Redesigning a minibinder against a SnoaL-like protein

The target is a SnoaL-like domain-containing protein from Muriicola.

Target sequence: METIEHVITLEKEALNQWSKANPLGYGIHAHKDQIYFDNLGAQDQIEGKEKIGEYVKETFAQLQPHNYELVGLKARQYGDVVILSYRYHPTMPDGSPSAQWAATVVYALIDSKWQLVHASWVMLKPPGMG

Starting binder sequence: HLSAKDRRILSEQRYILRLARRRYLRLARQARQAERDYRSGSGGGLSPEELRERAESARASARSARAQYRKFLRHFREYLARVRAQ

Here is the predicted structure of the unmutated complex.
């Protein structure tokens, strides 16, 4: 309970940074050896916080401030690992929806700190399709 | 005449299409190279079976990326048609 709520708070902190158009902000809790994948710009898995940051800056260079809602958030704890699953529904300041994503993220307790070790992002809907 | 919201949505869709197309084309190039390596038998010390498996995997990835790109392109065309009919 307390651990799951803490990890959800960490993820929301990262998403809040992203939602303020800080492309590196999603990685604020990332482990140095994080693995990342998405179905939009990634050719394969991307390994390492630094390489992920370089990829994100280039690929999402047009990131703009927006609001968001997490839909269907589920969390499961397995010892020193917490898995979060949710859909990310952003809304632009003009009220229009942006692309909708499904995310699976994994945090692990490493060096007494919960750190993001894996993130997978799947675009489900491009903007404008409901 | 397009609304500001429609222009912003179309702009975002075009950007998404550029990323999806770039990913597809890069994976397609990788698939073509993997196929050449398999046919020639010269691919960085890999066995013939490993070369075949790499070529098959690369083709599958390119097909998946093409399908993703075509799906997003269809959504873009449908959205544009609706906006222009208003």
């Amino acid at each position: 309970m307390e651990t799951i709520e803490h990890v959800i708070t960490l993820e929301k902190e990262a998403l809040n940074q992203w939602s303020k158009a800080n492309p590196l902000g999603y990685g604020i809790h990332a482990h140095k050896d994080q693995i990342y994948f998405d179905n939009l710009g990634a050719q394969d898995q991307i390994e390492g916080k630094e390489k992920i940051g370089e990829y994100v800056k280039e690929t999402f260079a047009q990131l703009q401030p927006h609001n968001y809602e997490l839909v269907g958030l589920k969390a499961r704890q397995y010892g020193d690992v917490v898995i979060l699953s949710y859909r990310y529904h952003p809304t632009m300041p003009d009220g229009s929806p942006s692309a909708q994503w499904a995310a699976t993220v994994v945090y692990a307790l490493i060096d007494s700190k919960w750190q993001l070790v894996h993130a997978s992002w799947v675009m489900l809907k491009p903007p404008g399709m409901g | 005449h397009l609304s500001a919201k429609d222009r912003r949505i179309l702009s975002e869709q075009r950007y998404i299409l550029r990323l999806a197309r770039r990913r597809y084309l890069r994976l397609a190039r990788q698939a073509r190279q993997a196929e050449r390596d398999y046919r020639s038998g010269s691919g960085g010390g890999l066995s013939p079976e490993e070369l075949r498996e790499r070529a098959e995997s690369a083709r599958a990835s390119a097909r998946s990326a093409r399908a993703q790109y075509r799906k997003f392109l269809r959504h873009f065309r449908e959205y544009l048609a609706r906006v222009r009919a208003q």

All structures and outcomes here are computed predictions, not laboratory measurements.

Leu19, in the binder's first helix, rests against target Leu40. What does shortening it with L19A do?

Result: Predicted binding is much weaker, so the starting design remains the baseline against which mutants are judged. Ala19 still touches target Leu40 but probably buries much less of its nonpolar surface.

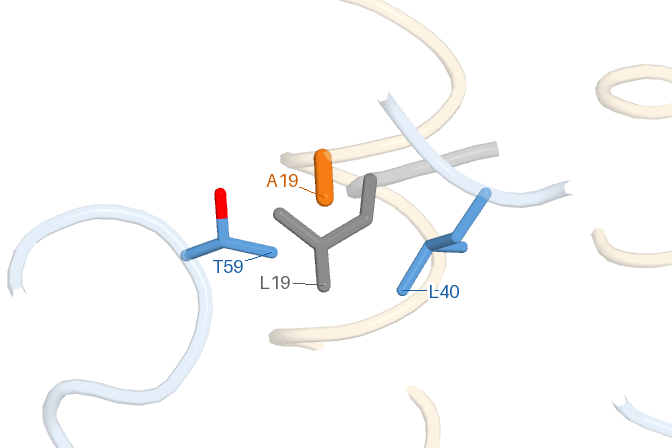
L19A beside target Leu40 and Thr59, with the old side chain gray, the new one orange and target residues blue. The close-ups each come from a single predicted structure, whose polar contacts are dashed; the discussion ignores those that don't recur across predictions.

Binder Glu12, in the first helix, hydrogen bonds to target Ser98 and touches Pro127, while binder His75, in the second, meets target Pro126. How does E12F/H75F fare?

Result: The modelled interface deteriorates sharply. Phe12 contacts target Phe60, Met123 and Pro127, and Phe75 meets target Pro126 and Met129, but the binder shifts and hydrogen bonds to target Ser98 and Thr59 disappear. The new rings may fit only at the expense of other contacts, though neither can be blamed alone.

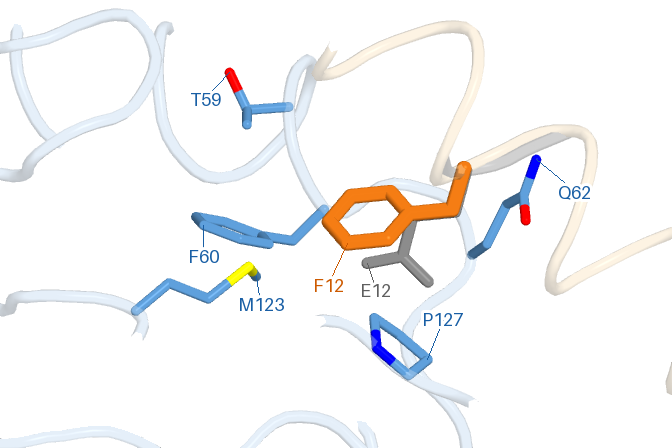
E12F near target Phe60, Met123 and Pro127, with the old binder laid onto the new pose.

Binder Tyr15, in the first helix, hydrogen bonds to the backbone of target Thr59 and leans on Gln62. What follows from Y15N?

Result: This mutant is less likely to bind, by the model. Asn15 only grazes those target residues, probably because it is too short to reach as tyrosine does.

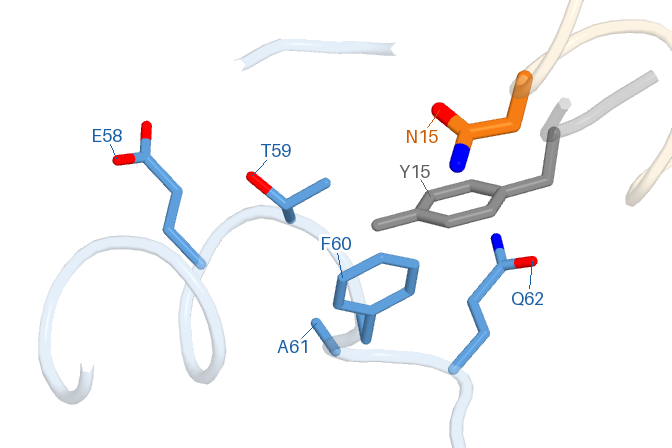
Y15N beside target Thr59, Phe60 and Gln62.

L19I keeps the size of the binder side chain facing target Leu40 but moves its branch point. How does the interface respond?

Result: Predicted binding is weaker. Ile19 touches target Leu40 and Thr59, but hydrogen bonds elsewhere to target Ala42 and Gln43 are lost. Shape seems to matter here as well as hydrophobicity.

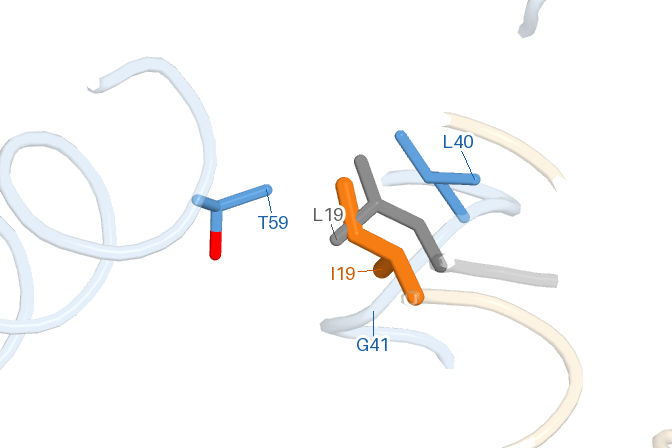
L19I beside target Leu40, Gly41 and Thr59.

What if L19Y replaces the same leucine on target Leu40 with an aromatic residue?

Result: By the model, the mutant is far less likely to bind, and it has no reliable placement on the target. Tyrosine may be too bulky, but there are no trustworthy contacts to confirm that.

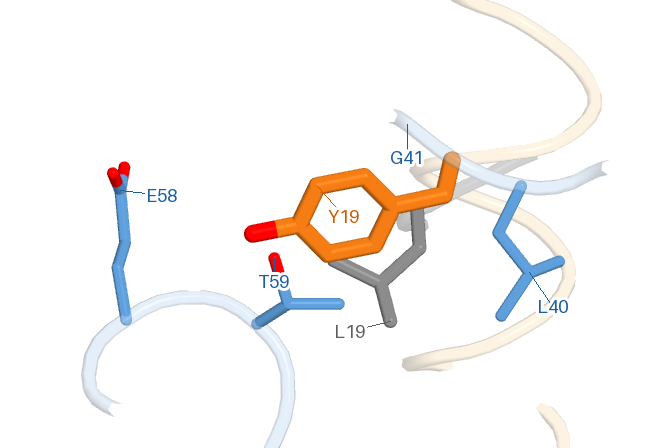
L19Y near target Leu40, Gly41, Glu58 and Thr59.

Binder Arg8, early in the first helix, forms a salt bridge with target Asp94. What is the effect of R8V?

Result: Predicted binding is far weaker, and the binder's position becomes uncertain. Valine has neither arginine's reach nor its charge, so losing the salt bridge is the likely cause.

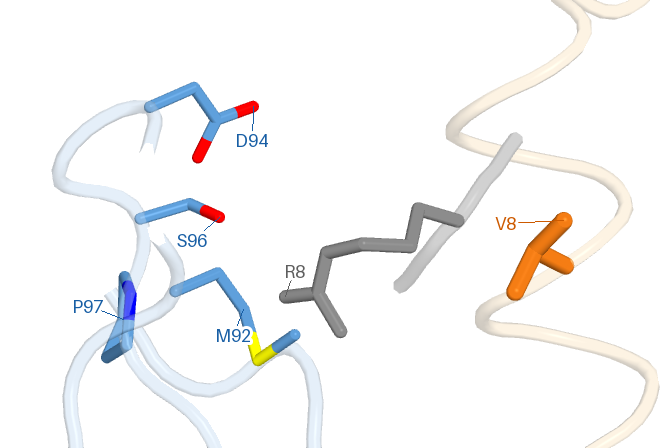
R8V near target Met92, Asp94 and Ser96.

Next door, binder Ile9 lies against target Ser96 and Pro127. How does the small, polar substitution I9S compare?

Result: The modelled interface deteriorates greatly, leaving no dependable bound arrangement. Serine probably offers too little nonpolar surface to sit between these target loops.

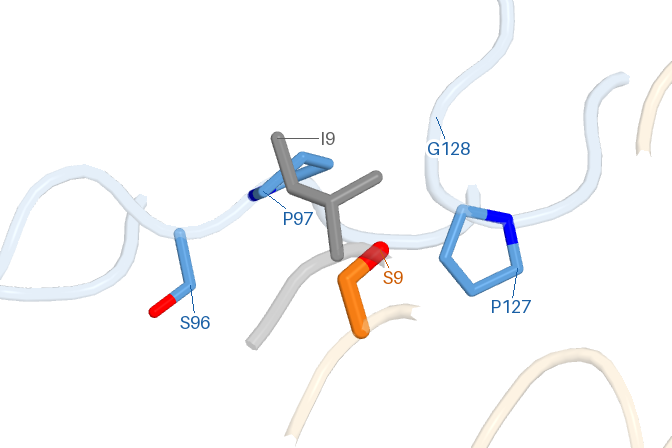
I9S near target Ser96, Pro127 and Gly128.

Farther along the first helix, binder Leu27 touches target Gln43. What happens when L27E puts a charge there?

Result: The model finds the mutant much less likely to bind. Glu27 lands close to target Asp44, and the negative charges presumably repel. Nearby hydrogen bonds to target Ala42 and Gln43 also go.

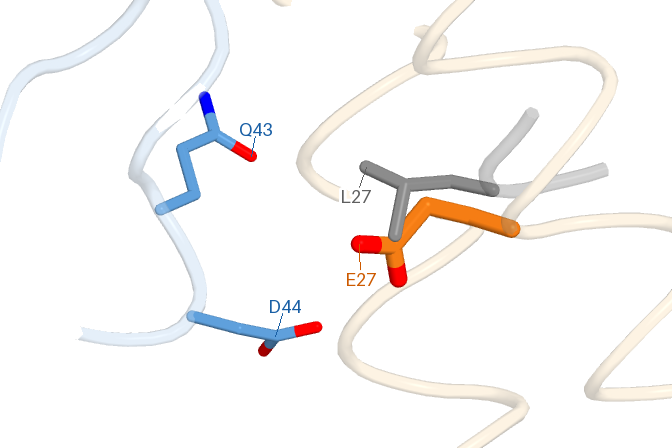
L27E beside target Gln43 and Asp44.

The adjacent binder residue, Arg26, also rests on target Gln43. What does R26N do?

Result: The modelled interface improves, and R26N enters the baseline. Asn26 still touches target Gln43, and the contacts do not explain the gain. A compact, neutral amide may simply suit this spot.

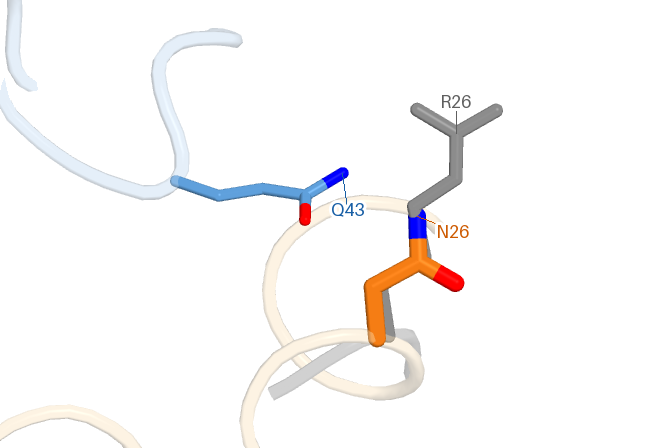
R26N beside target Gln43.

In this baseline, binder Ile9 touches target Pro127, and binder Leu19 touches target Leu40 and Thr59. How does I9V/L19Q perform?

Result: Predicted binding is much weaker, and the model cannot place the binder with confidence. A polar glutamine may suit target Leu40 poorly, but trimming binder Ile9 could also contribute.

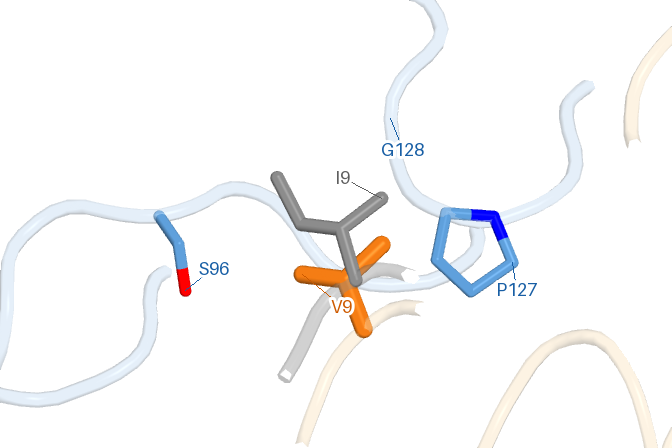
I9V near target Ser96, Pro127 and Gly128.

E12D/L19M shortens the binder glutamate that meets target Ser98 and Pro127, and swaps the leucine on target Leu40 and Thr59 for methionine. Which way does the prediction move?

Result: The modelled interface deteriorates. Asp12 loses the hydrogen bond and hardly reaches target Pro127, Met19 keeps only target Leu40, and binder Lys5 leaves target Asp94. Looser packing from either substitution could be responsible.

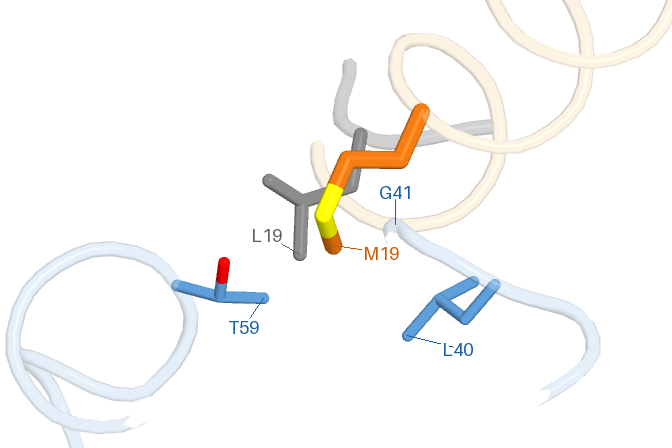
L19M beside target Leu40, Gly41 and Thr59.

Binder Gln68, in the second helix, only brushes target Asn39 and Met123. What comes of Q68D?

Result: Predicted binding is stronger, so Q68D joins R26N in the baseline. Asp68 settles against target Asn39, and binder Gln13 and Ile16 gain contact with target Pro126, although hydrogen bonds to target Asp94 and Ser98 are lost. The benefit may come from small adjustments across the interface.

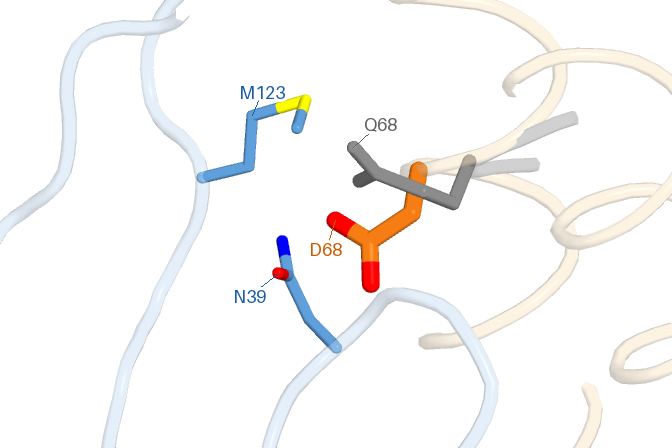
Q68D beside target Asn39 and Met123.

Binder Gln13, in the first helix, touches target Pro126 and hydrogen bonds to the backbone of Pro127, while binder Leu19 sits on target Leu40. What does Q13M/L19W bring?

Result: The mutant is far less likely to bind, by the model. Met13 touches target Pro127 and Gly128 without the hydrogen bond, Trp19 spreads over target Leu40, Gly41 and Thr59, and the binder shifts. The bulky ring, the lost bond or both may outweigh the added contacts.

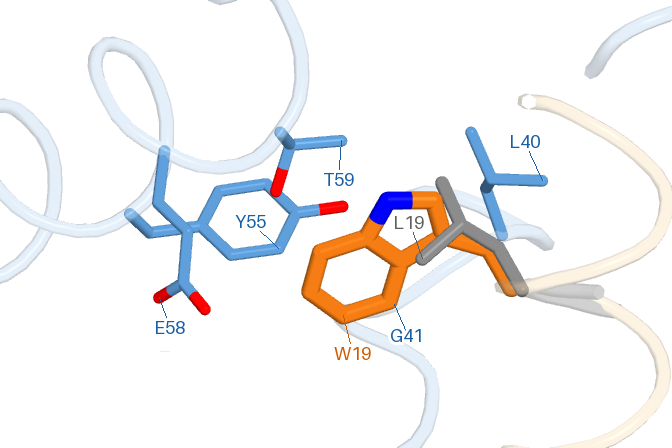
L19W near target Leu40, Gly41, Tyr55 and Thr59.

Binder Asn26 touches target Gln43, and binder Arg82, late in the second helix, hydrogen bonds to the backbone of target Gly128. How does N26L/R82T compare?

Result: Predicted binding is weaker. Leu26 still meets target Gln43, but Thr82 makes no lasting contact with the target. Losing arginine's reach is a plausible cause, though the two substitutions cannot be separated.

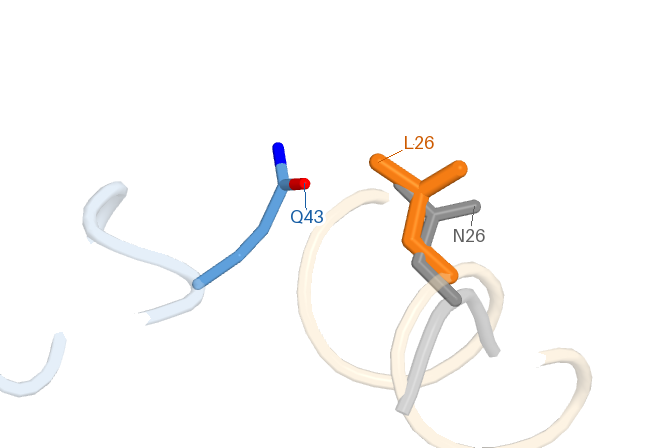
N26L beside target Gln43.

Binder Ile16, midway along the first helix, sits among target Leu40, Met123, Pro126 and Pro127. What happens with I16T?

Result: The modelled interface deteriorates. Of those target residues, Thr16 retains only Met123. A smaller, more polar side chain probably cannot span this hydrophobic patch.

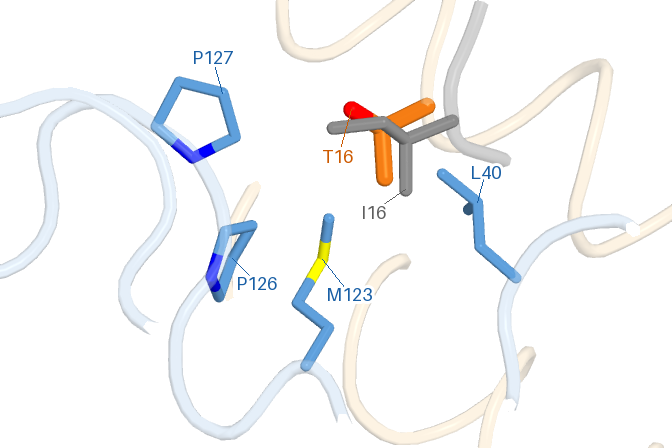
I16T among target Leu40, Met123, Pro126 and Pro127.

Binder Ala20, in the first helix, scarcely reaches target Leu40, while binder His75 now lies on target Pro126 and Met129. What is the effect of A20T/H75Y?

Result: The mutant is more likely to bind, by the model, and both substitutions enter the baseline. Thr20 presses on target Leu40, and Tyr75 adds target Lys125 to histidine's contacts. Binder Lys71 gains a hydrogen bond to the backbone of target Leu124, while binder Asp68 leaves target Asn39. Fuller packing probably helps, but neither substitution can be credited alone.

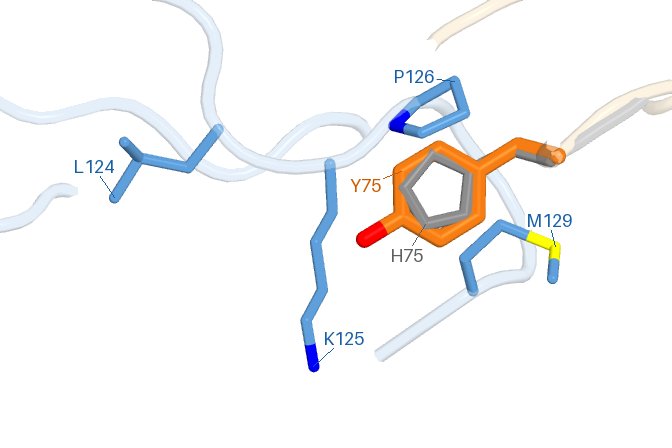
H75Y beside target Leu124, Lys125, Pro126 and Met129.

Binder Ile16 spans target Leu40, Met123, Pro126 and Pro127. Two turns on, binder Arg23 lies along target Asn39, Gly41 and Gln43 and hydrogen bonds to the backbone of Ala42. How does I16V/R23I fare?

Result: Predicted binding is much weaker. Val16 keeps only target Met123, and Ile23 touches target Leu40, Gly41 and Gln43 without the hydrogen bond. Binder Thr20 and Asn26 also lose their contacts, suggesting a looser fit along this target loop to which either substitution may contribute.

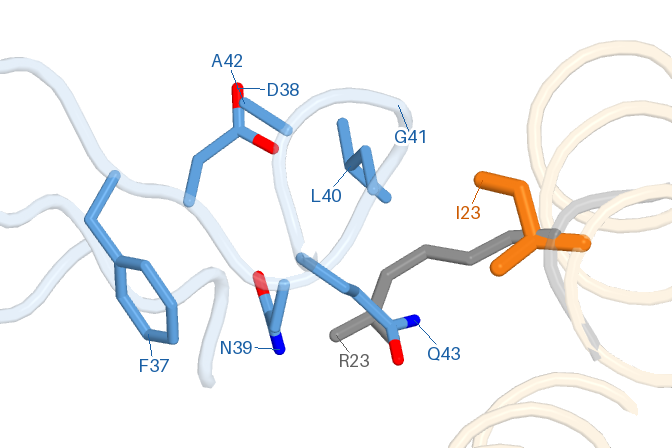
R23I beside target Asn39, Leu40, Gly41, Ala42 and Gln43.

The best design overall carries A20T/R26N/Q68D/H75Y. Its interface is modelled with confidence, and its predicted binding is much stronger than that of the starting design.

Final binder sequence: HLSAKDRRILSEQRYILRLTRRRYLNLARQARQAERDYRSGSGGGLSPEELRERAESARASARSARADYRKFLRYFREYLARVRAQ

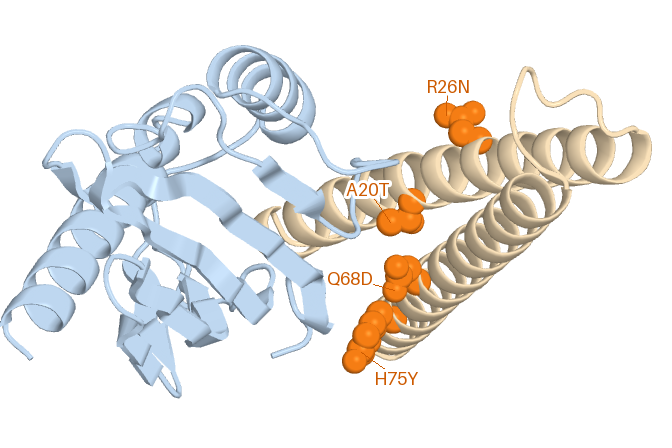
The whole final complex, with the target pale blue, the binder pale orange and side chains that differ from the start as orange spheres.

The predictions favor a binder that lays well-fitted aliphatic side chains against the target patch of Leu40, Met123, Pro126 and Pro127. On the binder, that means isoleucine at 16 and leucine at 19, with isoleucine at 9 beside the target's Pro127 and Gly128. Position 19 looks especially selective, since smaller, differently branched and aromatic replacements each weaken predicted binding.

Around this core, the model favors long binder side chains with polar tips: Arg8 for target Asp94, Tyr15 for the backbone of target Thr59, and probably Gln13, Arg23 and Arg82 for the target's loop backbones, although these three change only in paired substitutions. It also prefers binder Asn26, Asp68, and Thr20 together with Tyr75.

The predictions argue against shortening the binder side chains that reach those polar partners, putting small polar residues at binder positions 9 and 16, or placing an acid at binder position 27 near target Asp44. Added bulk deserves caution when it shifts the binder, because new contacts alone do not ensure a better modelled interface.